# Minibinder design against a 4Fe-4S domain-containing protein

Target sequence: MPLMTSSQAETEAVLTAAKLIMAAITTAPKGRGVSEVNSVLLLAEEIERLAKAMEEHDSHKATPVGIFKRDAQNIRNAEAVLLIGIKGTMPKKPETPLNCGACGYPSCSELIKAQKKRGEDFVGPLCAFQIMDLGIALGVAAKMAGVLNIDNRLMYSAGAAAMNLGFFTADLMIALPLSVSAKNIFFDRS

Starting binder: HFDSSKMTLPELMERLKDADPDEAMRLMLDFVKSKKLGHIYLIFLVAYYFYYFNDYRYFDFDIF

Every structure and binding outcome described here is computed, not measured.

## 1. Ile43Phe, Asp60Tyr

Basically, Ile43Phe with Asp60Tyr pushes predicted binding sharply downward. In the starting binder, our first reference, Ile43 of helix 3 rests on target Ile131 and Leu134, and loop residue Asp60 forms a salt bridge with target Lys30. The variant has no reliable pose. Phenylalanine may crowd the target helix, and tyrosine lacks the charge for the bridge.

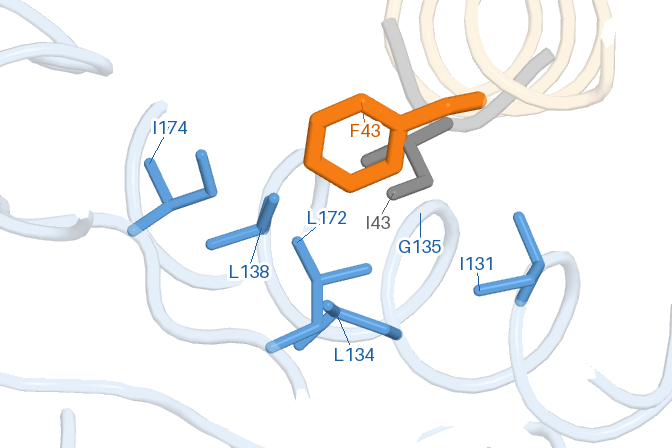
Ile43Phe near target Ile131, Leu134 and Gly135, with the old side chain gray, the new one orange and target residues blue. Dashes in these pictures mark polar contacts in a single prediction; the text follows the consensus of the predictions, so the two can differ.

## 2. Leu29Phe, Val46Ala, Phe50Val, Asp62Glu

Logged Leu29Phe, Val46Ala, Phe50Val and Asp62Glu. Predicted affinity: worsened. In the reference, Leu29 of helix 2 meets target Ala102 and Met132, Val46 and Phe50 of helix 3 cover target Ile136, and Asp62 hardly participates. No convincing complex emerges, possibly because shrinking both 46 and 50 strips away hydrophobic cover.

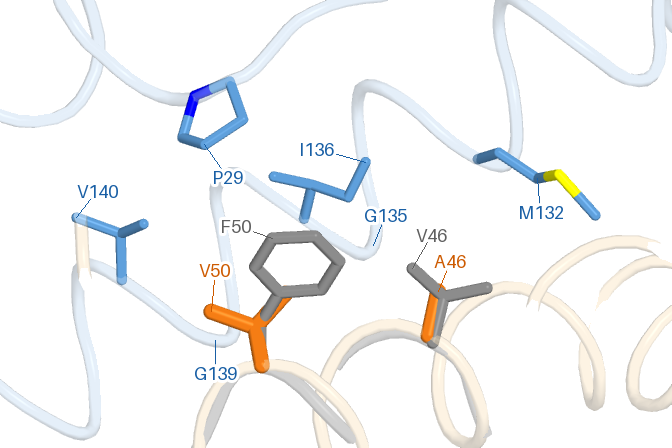
Phe50Val and Val46Ala near target Pro29, Gly135 and Ile136.

## 3. Met13Ile, Ile63Phe

Flagging Met13Ile with Ile63Phe: predicted binding is probably indistinguishable from the reference. Position 13, in helix 1, makes no lasting target contact either way. In the binder's tail, Phe63 leans on target Phe129 as isoleucine does, so either hydrophobic side chain seems adequate.

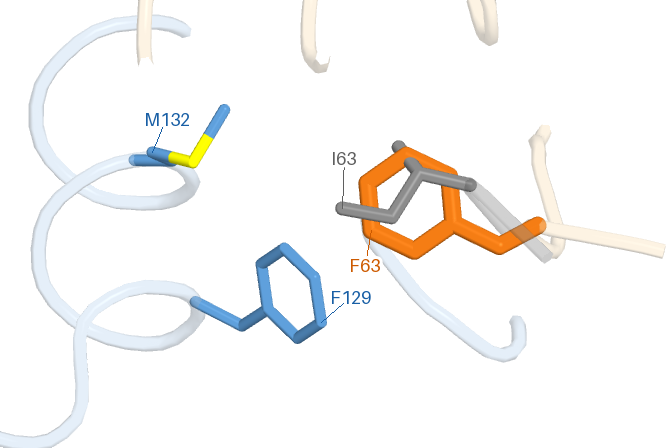
Ile63Phe beside target Phe129 and Met132.

## 4. Val46Asn, Asp62Thr

Basically, Val46Asn with Asp62Thr sends modelled binding far downward. The variant cannot be placed with confidence. Asp62 only grazes target Leu98, whereas Val46 sits on target Gly135 and Ile136. The likelier cause is therefore asparagine, whose polar amide would face a largely nonpolar surface.

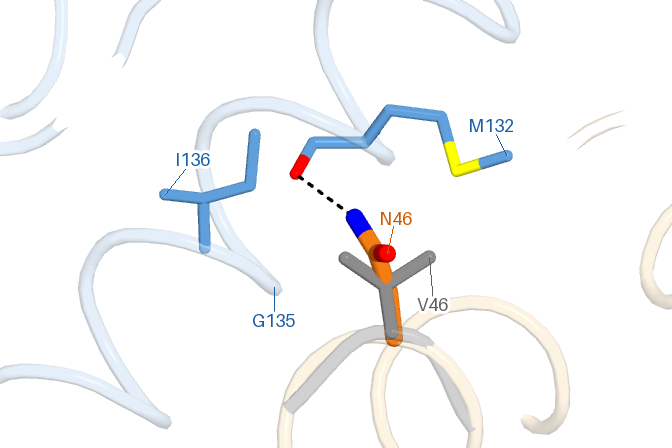
Val46Asn near target Met132, Gly135 and Ile136.

## 5. Ala47Gly, Phe50Tyr, Asp60Tyr, Ile63Phe

Logged Ala47Gly, Phe50Tyr, Asp60Tyr and Ile63Phe. Expected affinity: worsened. Ala47, in helix 3, nestles against target Gly135 and Leu138 and shares a backbone hydrogen bond with Gly135. Glycine keeps only a faint touch, and Tyr50 loses target Gly139.

The binder shifts, taking Tyr60 to target Arg153 and Phe63 to target Tyr156. A new salt bridge from binder Asp62 to Arg153 apparently cannot make up for the looser seating of helix 3.

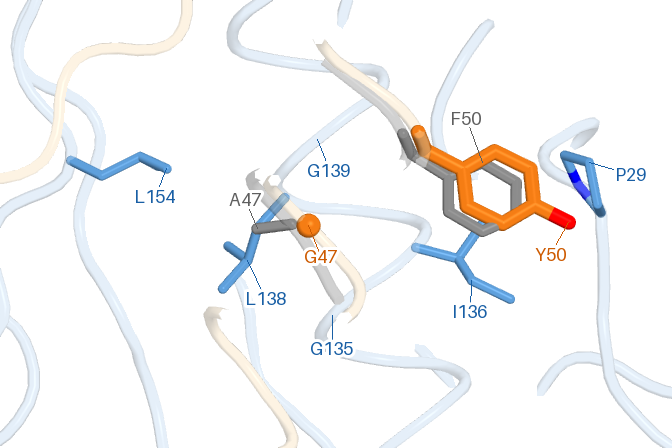
Phe50Tyr and Ala47Gly near target Pro29, Gly135, Ile136 and Leu138.

## 6. Val46Leu, Ala47Gly, Phe61Leu, Ile63Leu

Flagging Val46Leu, Ala47Gly, Phe61Leu and Ile63Leu: probably far looser than the reference in the model. No dependable pose is found. The replacements disturb both the helix 3 seat on target Gly135 and the tail, where Phe61 lies against target Lys30, Gly31 and Ile136. Keeping side chains nonpolar seems insufficient when their shapes change.

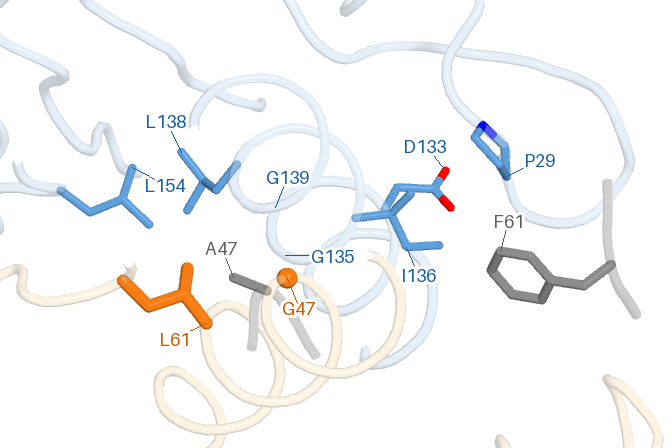
Phe61Leu and Ala47Gly, overlaid on the reference pose near target Pro29, Gly135 and Ile136.

## 7. Tyr56Val, Phe59Trp

Basically, Tyr56Val with Phe59Trp leaves predicted binding about where it is. Loop position 56 brushes target Pro29 before and after, and Trp59 rests on that proline just as phenylalanine does. The larger ring finds no additional partner.

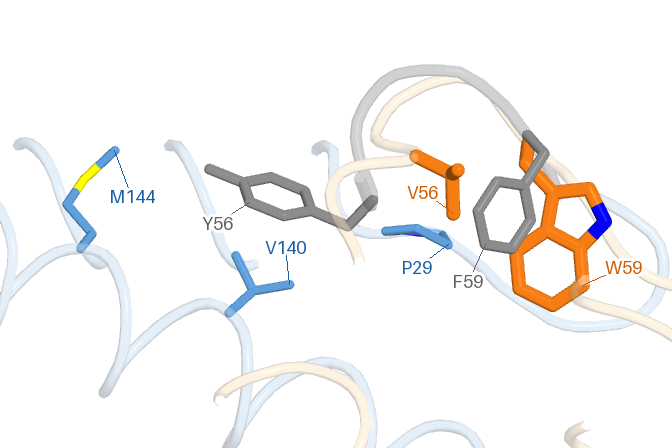
Phe59Trp and Tyr56Val near target Pro29, Val140 and Met144.

## 8. Ile43Ala, Phe50Met

Logged Ile43Ala and Phe50Met. Predicted affinity: improved. Ala43 gives up isoleucine's packing and only skims target Ile131 and Gly135. Flexible Met50 retains the ring's partners, target Pro29, Ile136 and Gly139, while binder His39 gains a hydrogen bond to the backbone of target Leu126.

Less bulk may let helix 3 settle more comfortably, though neither replacement is tested alone. Both carry forward in the new reference.

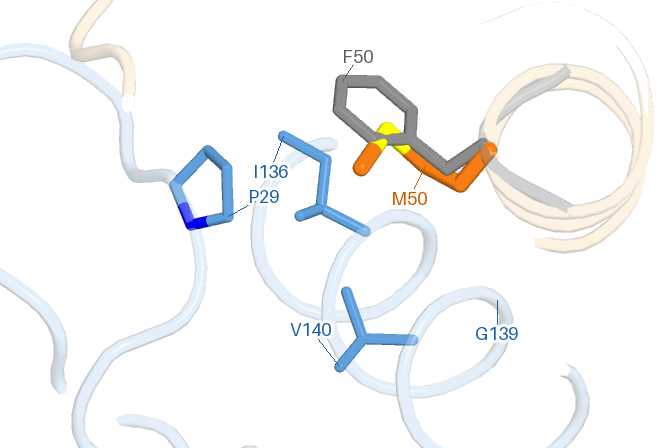
Phe50Met among target Pro29, Ile136, Gly139 and Val140.

## 9. His39Pro, Tyr51Lys, Arg57Lys, Phe61Tyr

Flagging His39Pro, Tyr51Lys, Arg57Lys and Phe61Tyr: predicted to be tighter than the reference. Tyr61 keeps the ring's packing and hydrogen-bonds to the side chain of target Asp133 and the backbones of Phe129 and Asp133, although the earlier backbone bonds to target Lys30 and Arg32 go. Binder Phe59 also reaches target Ile136.

Pro39 loses histidine's hydrogen bond but stays on target Leu126 and Ile131, and proline often suits the start of a helix. Lys51 still meets target Ala142 and Lys143, and position 57 remains marginal. The added hydroxyl is a plausible but unisolated source of the gain. All four replacements enter the reference.

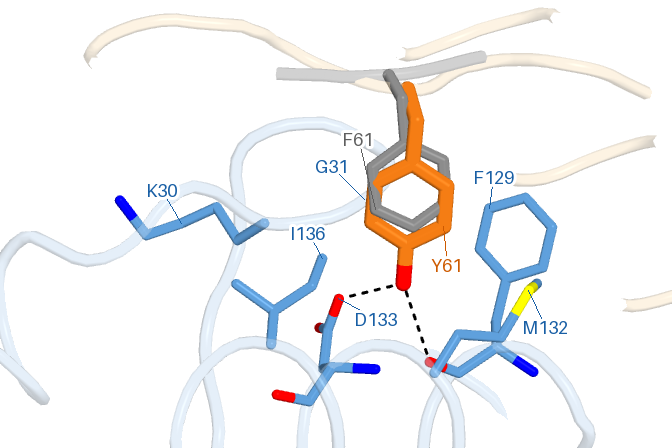
Phe61Tyr among target Lys30, Phe129, Met132, Asp133 and Ile136.

## 10. Val46Thr, Met50Phe

Basically, Val46Thr with Met50Phe pushes computed binding downward. Thr46 keeps valine's partners and adds target Met132, and Phe50 covers the same residues as methionine. However, binder Tyr61 loses Met132 and its bond to target Phe129. Threonine resembles valine in shape, but its hydroxyl may sit poorly against target Ile136.

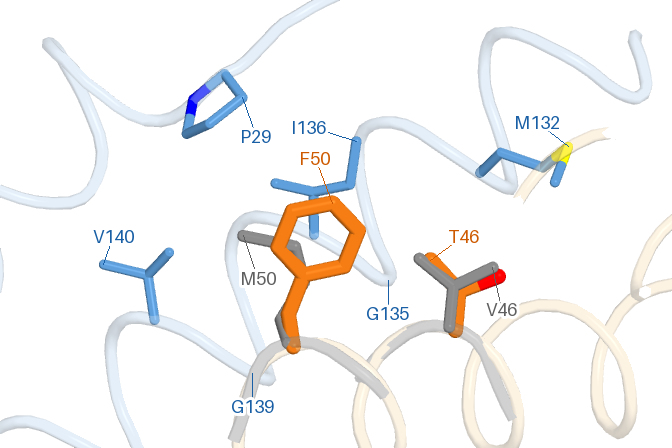
Met50Phe and Val46Thr near target Pro29, Met132, Gly135 and Ile136.

## 11. Met50Phe, Asp60Glu

Logged Met50Phe and Asp60Glu. Modelled affinity: roughly maintained. Phe50 holds target Ile136 and Gly139 but not Pro29, and Glu60 drops aspartate's hydrogen bond to the backbone of target Arg32. Since phenylalanine is tolerated here, suspicion in step 10 falls on Thr46, and the gain in step 8 may owe more to Ala43.

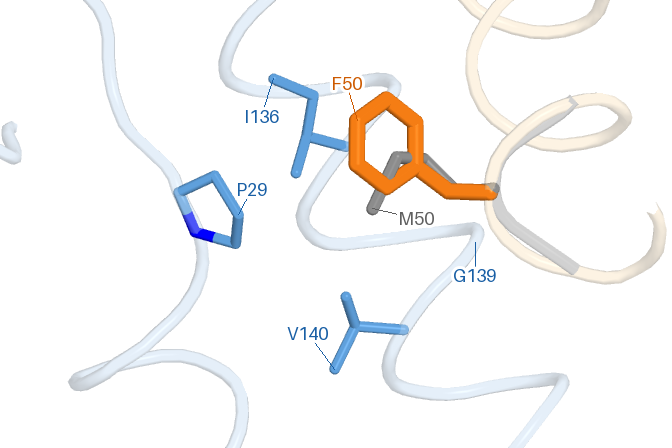
Met50Phe near target Pro29, Ile136 and Gly139.

## 12. Ala43Ser, Ala47Leu

Flagging Ala43Ser with Ala47Leu: expected to be much looser than the reference. The model offers no trustworthy pose. Both alanines face target Gly135, whose lack of a side chain lets the helices approach closely. Leucine could wedge them apart, while serine brings a polar group toward target Ile131.

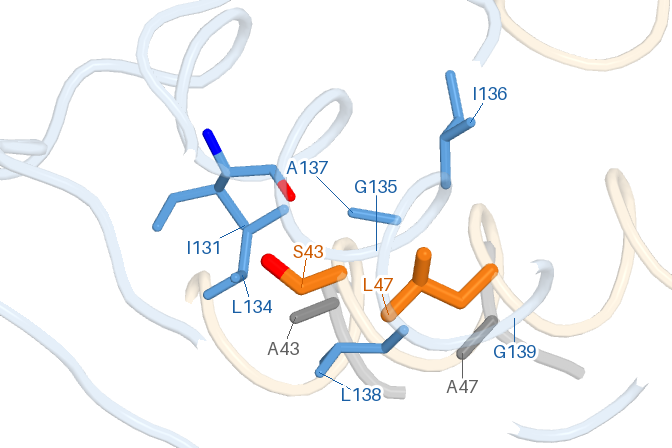
Ala47Leu and Ala43Ser, overlaid on the reference pose near target Ile131, Gly135 and Leu138.

## 13. Ala47Trp, Tyr61Ser

Basically, Ala47Trp with Tyr61Ser drives predicted binding steeply downward. Trp47 spreads over target Leu138, Gly139, Ala142 and Leu154 but forfeits the backbone bond to Gly135. Ser61 retains none of tyrosine's packing or hydrogen bonds. The extra tryptophan surface appears a poor trade for these anchors.

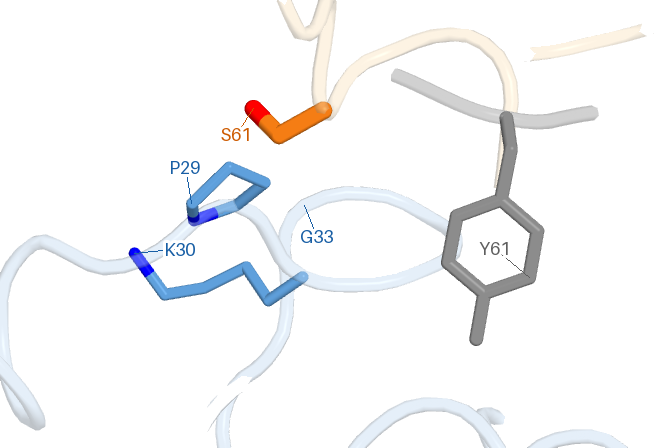
Tyr61Ser near target Pro29, Lys30 and Gly33, with the reference binder overlaid on the new pose.

## 14. Phe44Pro, Ala47Lys, Lys51His, Ile63His

Logged Phe44Pro, Ala47Lys, Lys51His and Ile63His. Predicted affinity: greatly worsened. No credible pose remains. Proline removes the ring that lies on target Leu154 and Ile174 and may kink helix 3, while lysine puts a long, charged chain in alanine's tight site. Either could outweigh the changes at 51, beside target Lys143, and at 63, now without a steady partner.

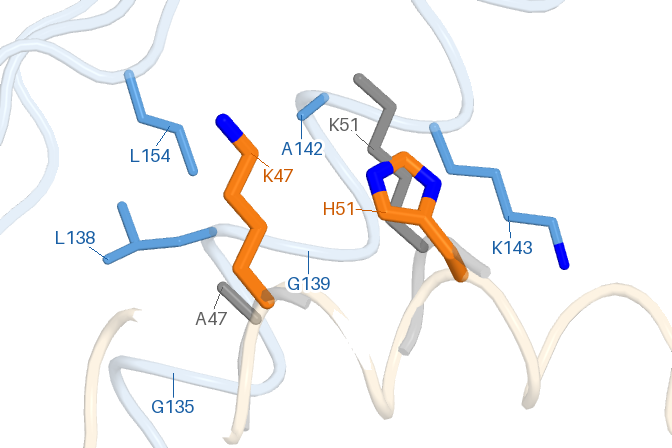
Ala47Lys and Lys51His, overlaid on the reference pose near target Gly135, Leu138 and Lys143.

## 15. Leu29Phe, Ala47His, Lys57Leu, Tyr61Asp

Flagging Leu29Phe, Ala47His, Lys57Leu and Tyr61Asp: probably far looser than the reference, as computed. His47 preserves the backbone bond to target Gly135, but the pose moves. Binder Phe29 trades target Met132 for Ala128, and Leu57 and Asp61 make no steady contact. Aspartate lacks the ring that packs at 61 and could be repelled by target Asp133.

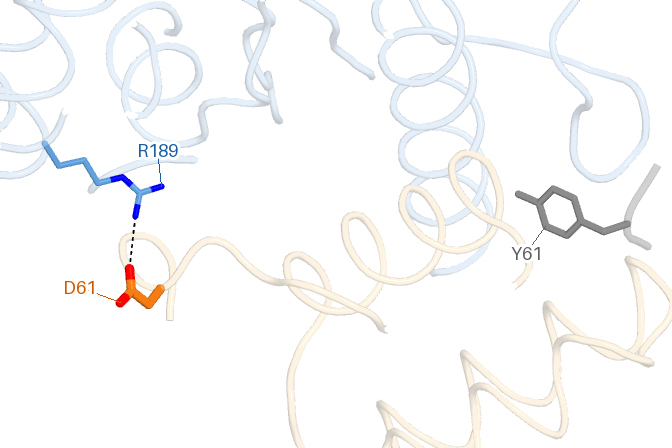
Tyr61Asp near target Arg189, with the reference binder overlaid on the new pose.

## 16. Lys33Glu, Leu42Phe, Lys51Asn, Asp60Asn

Basically, Lys33Glu, Leu42Phe, Lys51Asn and Asp60Asn push expected binding far downward. Glu33, in helix 2, still touches target Ala102, and Phe42, in helix 3, still meets target Ile131 and Met132. Asn51 loses target Ala142, Asn60 loses the bond to target Arg32, and packing thins at binder positions 29, 50 and 59. These scattered losses do not clearly explain so large a drop.

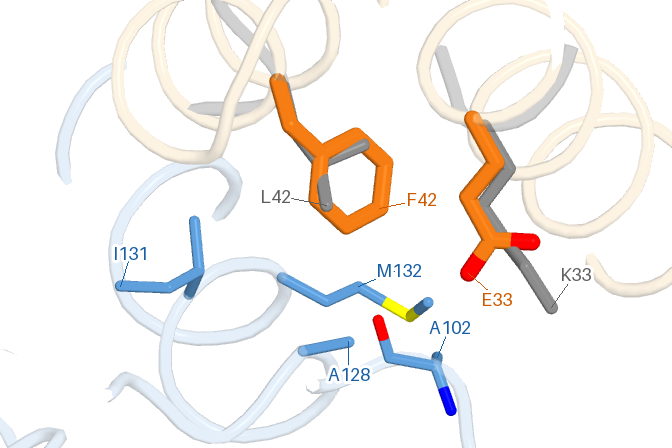
Leu42Phe and Lys33Glu near target Ala102, Ile131 and Met132.

## 17. Ile63Tyr, Phe64Ala

Logged Ile63Tyr and Phe64Ala. Predicted affinity: essentially maintained. Position 63 has no stable partner either way, and Ala64 abandons phenylalanine's contacts with target Leu98 and Phe129. The tip of the tail seems to contribute little.

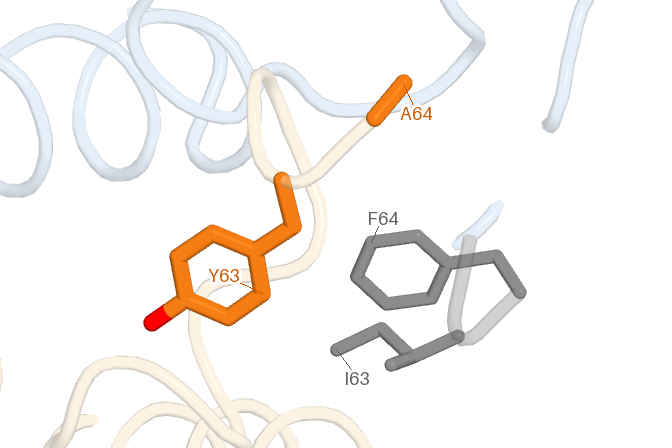
Phe64Ala and Ile63Tyr, with the reference binder overlaid on the new pose and no target residue close enough to draw.

## 18. Met25Ala, Lys51Trp

Flagging Met25Ala with Lys51Trp: modelled as looser than the reference. In helix 2, Ala25 keeps target Met132 but no longer reaches Ile136. Trp51 retains lysine's partners and adds a backbone hydrogen bond to target Lys143, yet binder Tyr61 loses its bonds to the target backbone. Methionine may help support the packing around that tyrosine.

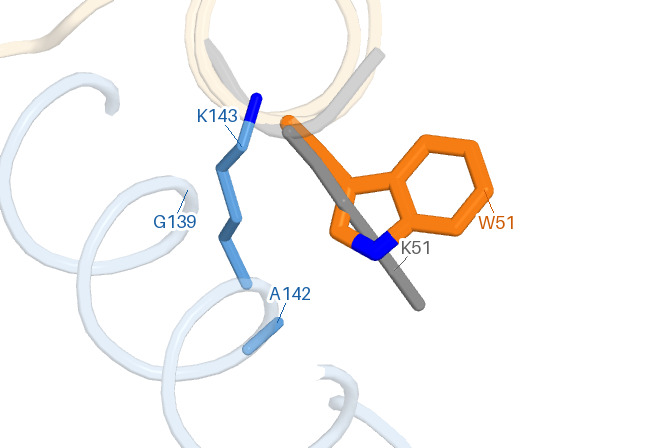
Lys51Trp beside target Gly139, Ala142 and Lys143.

## The resulting design

The best design comes from step 9 and carries His39Pro, Ile43Ala, Phe50Met, Tyr51Lys, Arg57Lys and Phe61Tyr. It is predicted to bind far better than the starting binder, with a confidently modelled interface.

Final binder: HFDSSKMTLPELMERLKDADPDEAMRLMLDFVKSKKLGPIYLAFLVAYYMKYFNDYKYFDYDIF

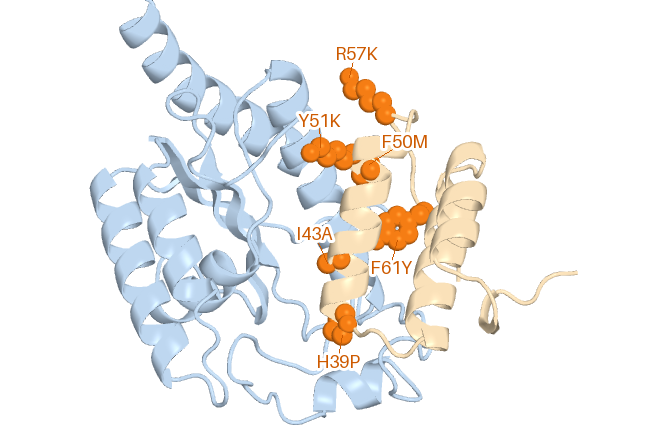
The final complex, with the target pale blue, the binder pale orange and side chains that differ from the start as orange spheres.

## What the predictions favor

The predictions favor a binder helix seated closely on target residues Ile131 to Lys143. That means alanine at binder positions 43 and 47, facing target Gly135, valine at 46, and methionine or phenylalanine at 50. Around this seat, the best design has nonpolar side chains: Met25, Leu29 and Leu42 on target Met132, and Ile40 and Phe44 reaching the target's strands.

In the tail, the favored residue at 61 is tyrosine, which both packs and hydrogen-bonds near target Asp133, with an aromatic ring at 59 on target Pro29. Binder positions 13, 56, 63 and 64 appear tolerant.

Things to avoid are glycine or bulk at 47, polar side chains at 46, loss of the ring at 61, and proline in the middle of helix 3. Every step changes several residues together, so these preferences remain inferences.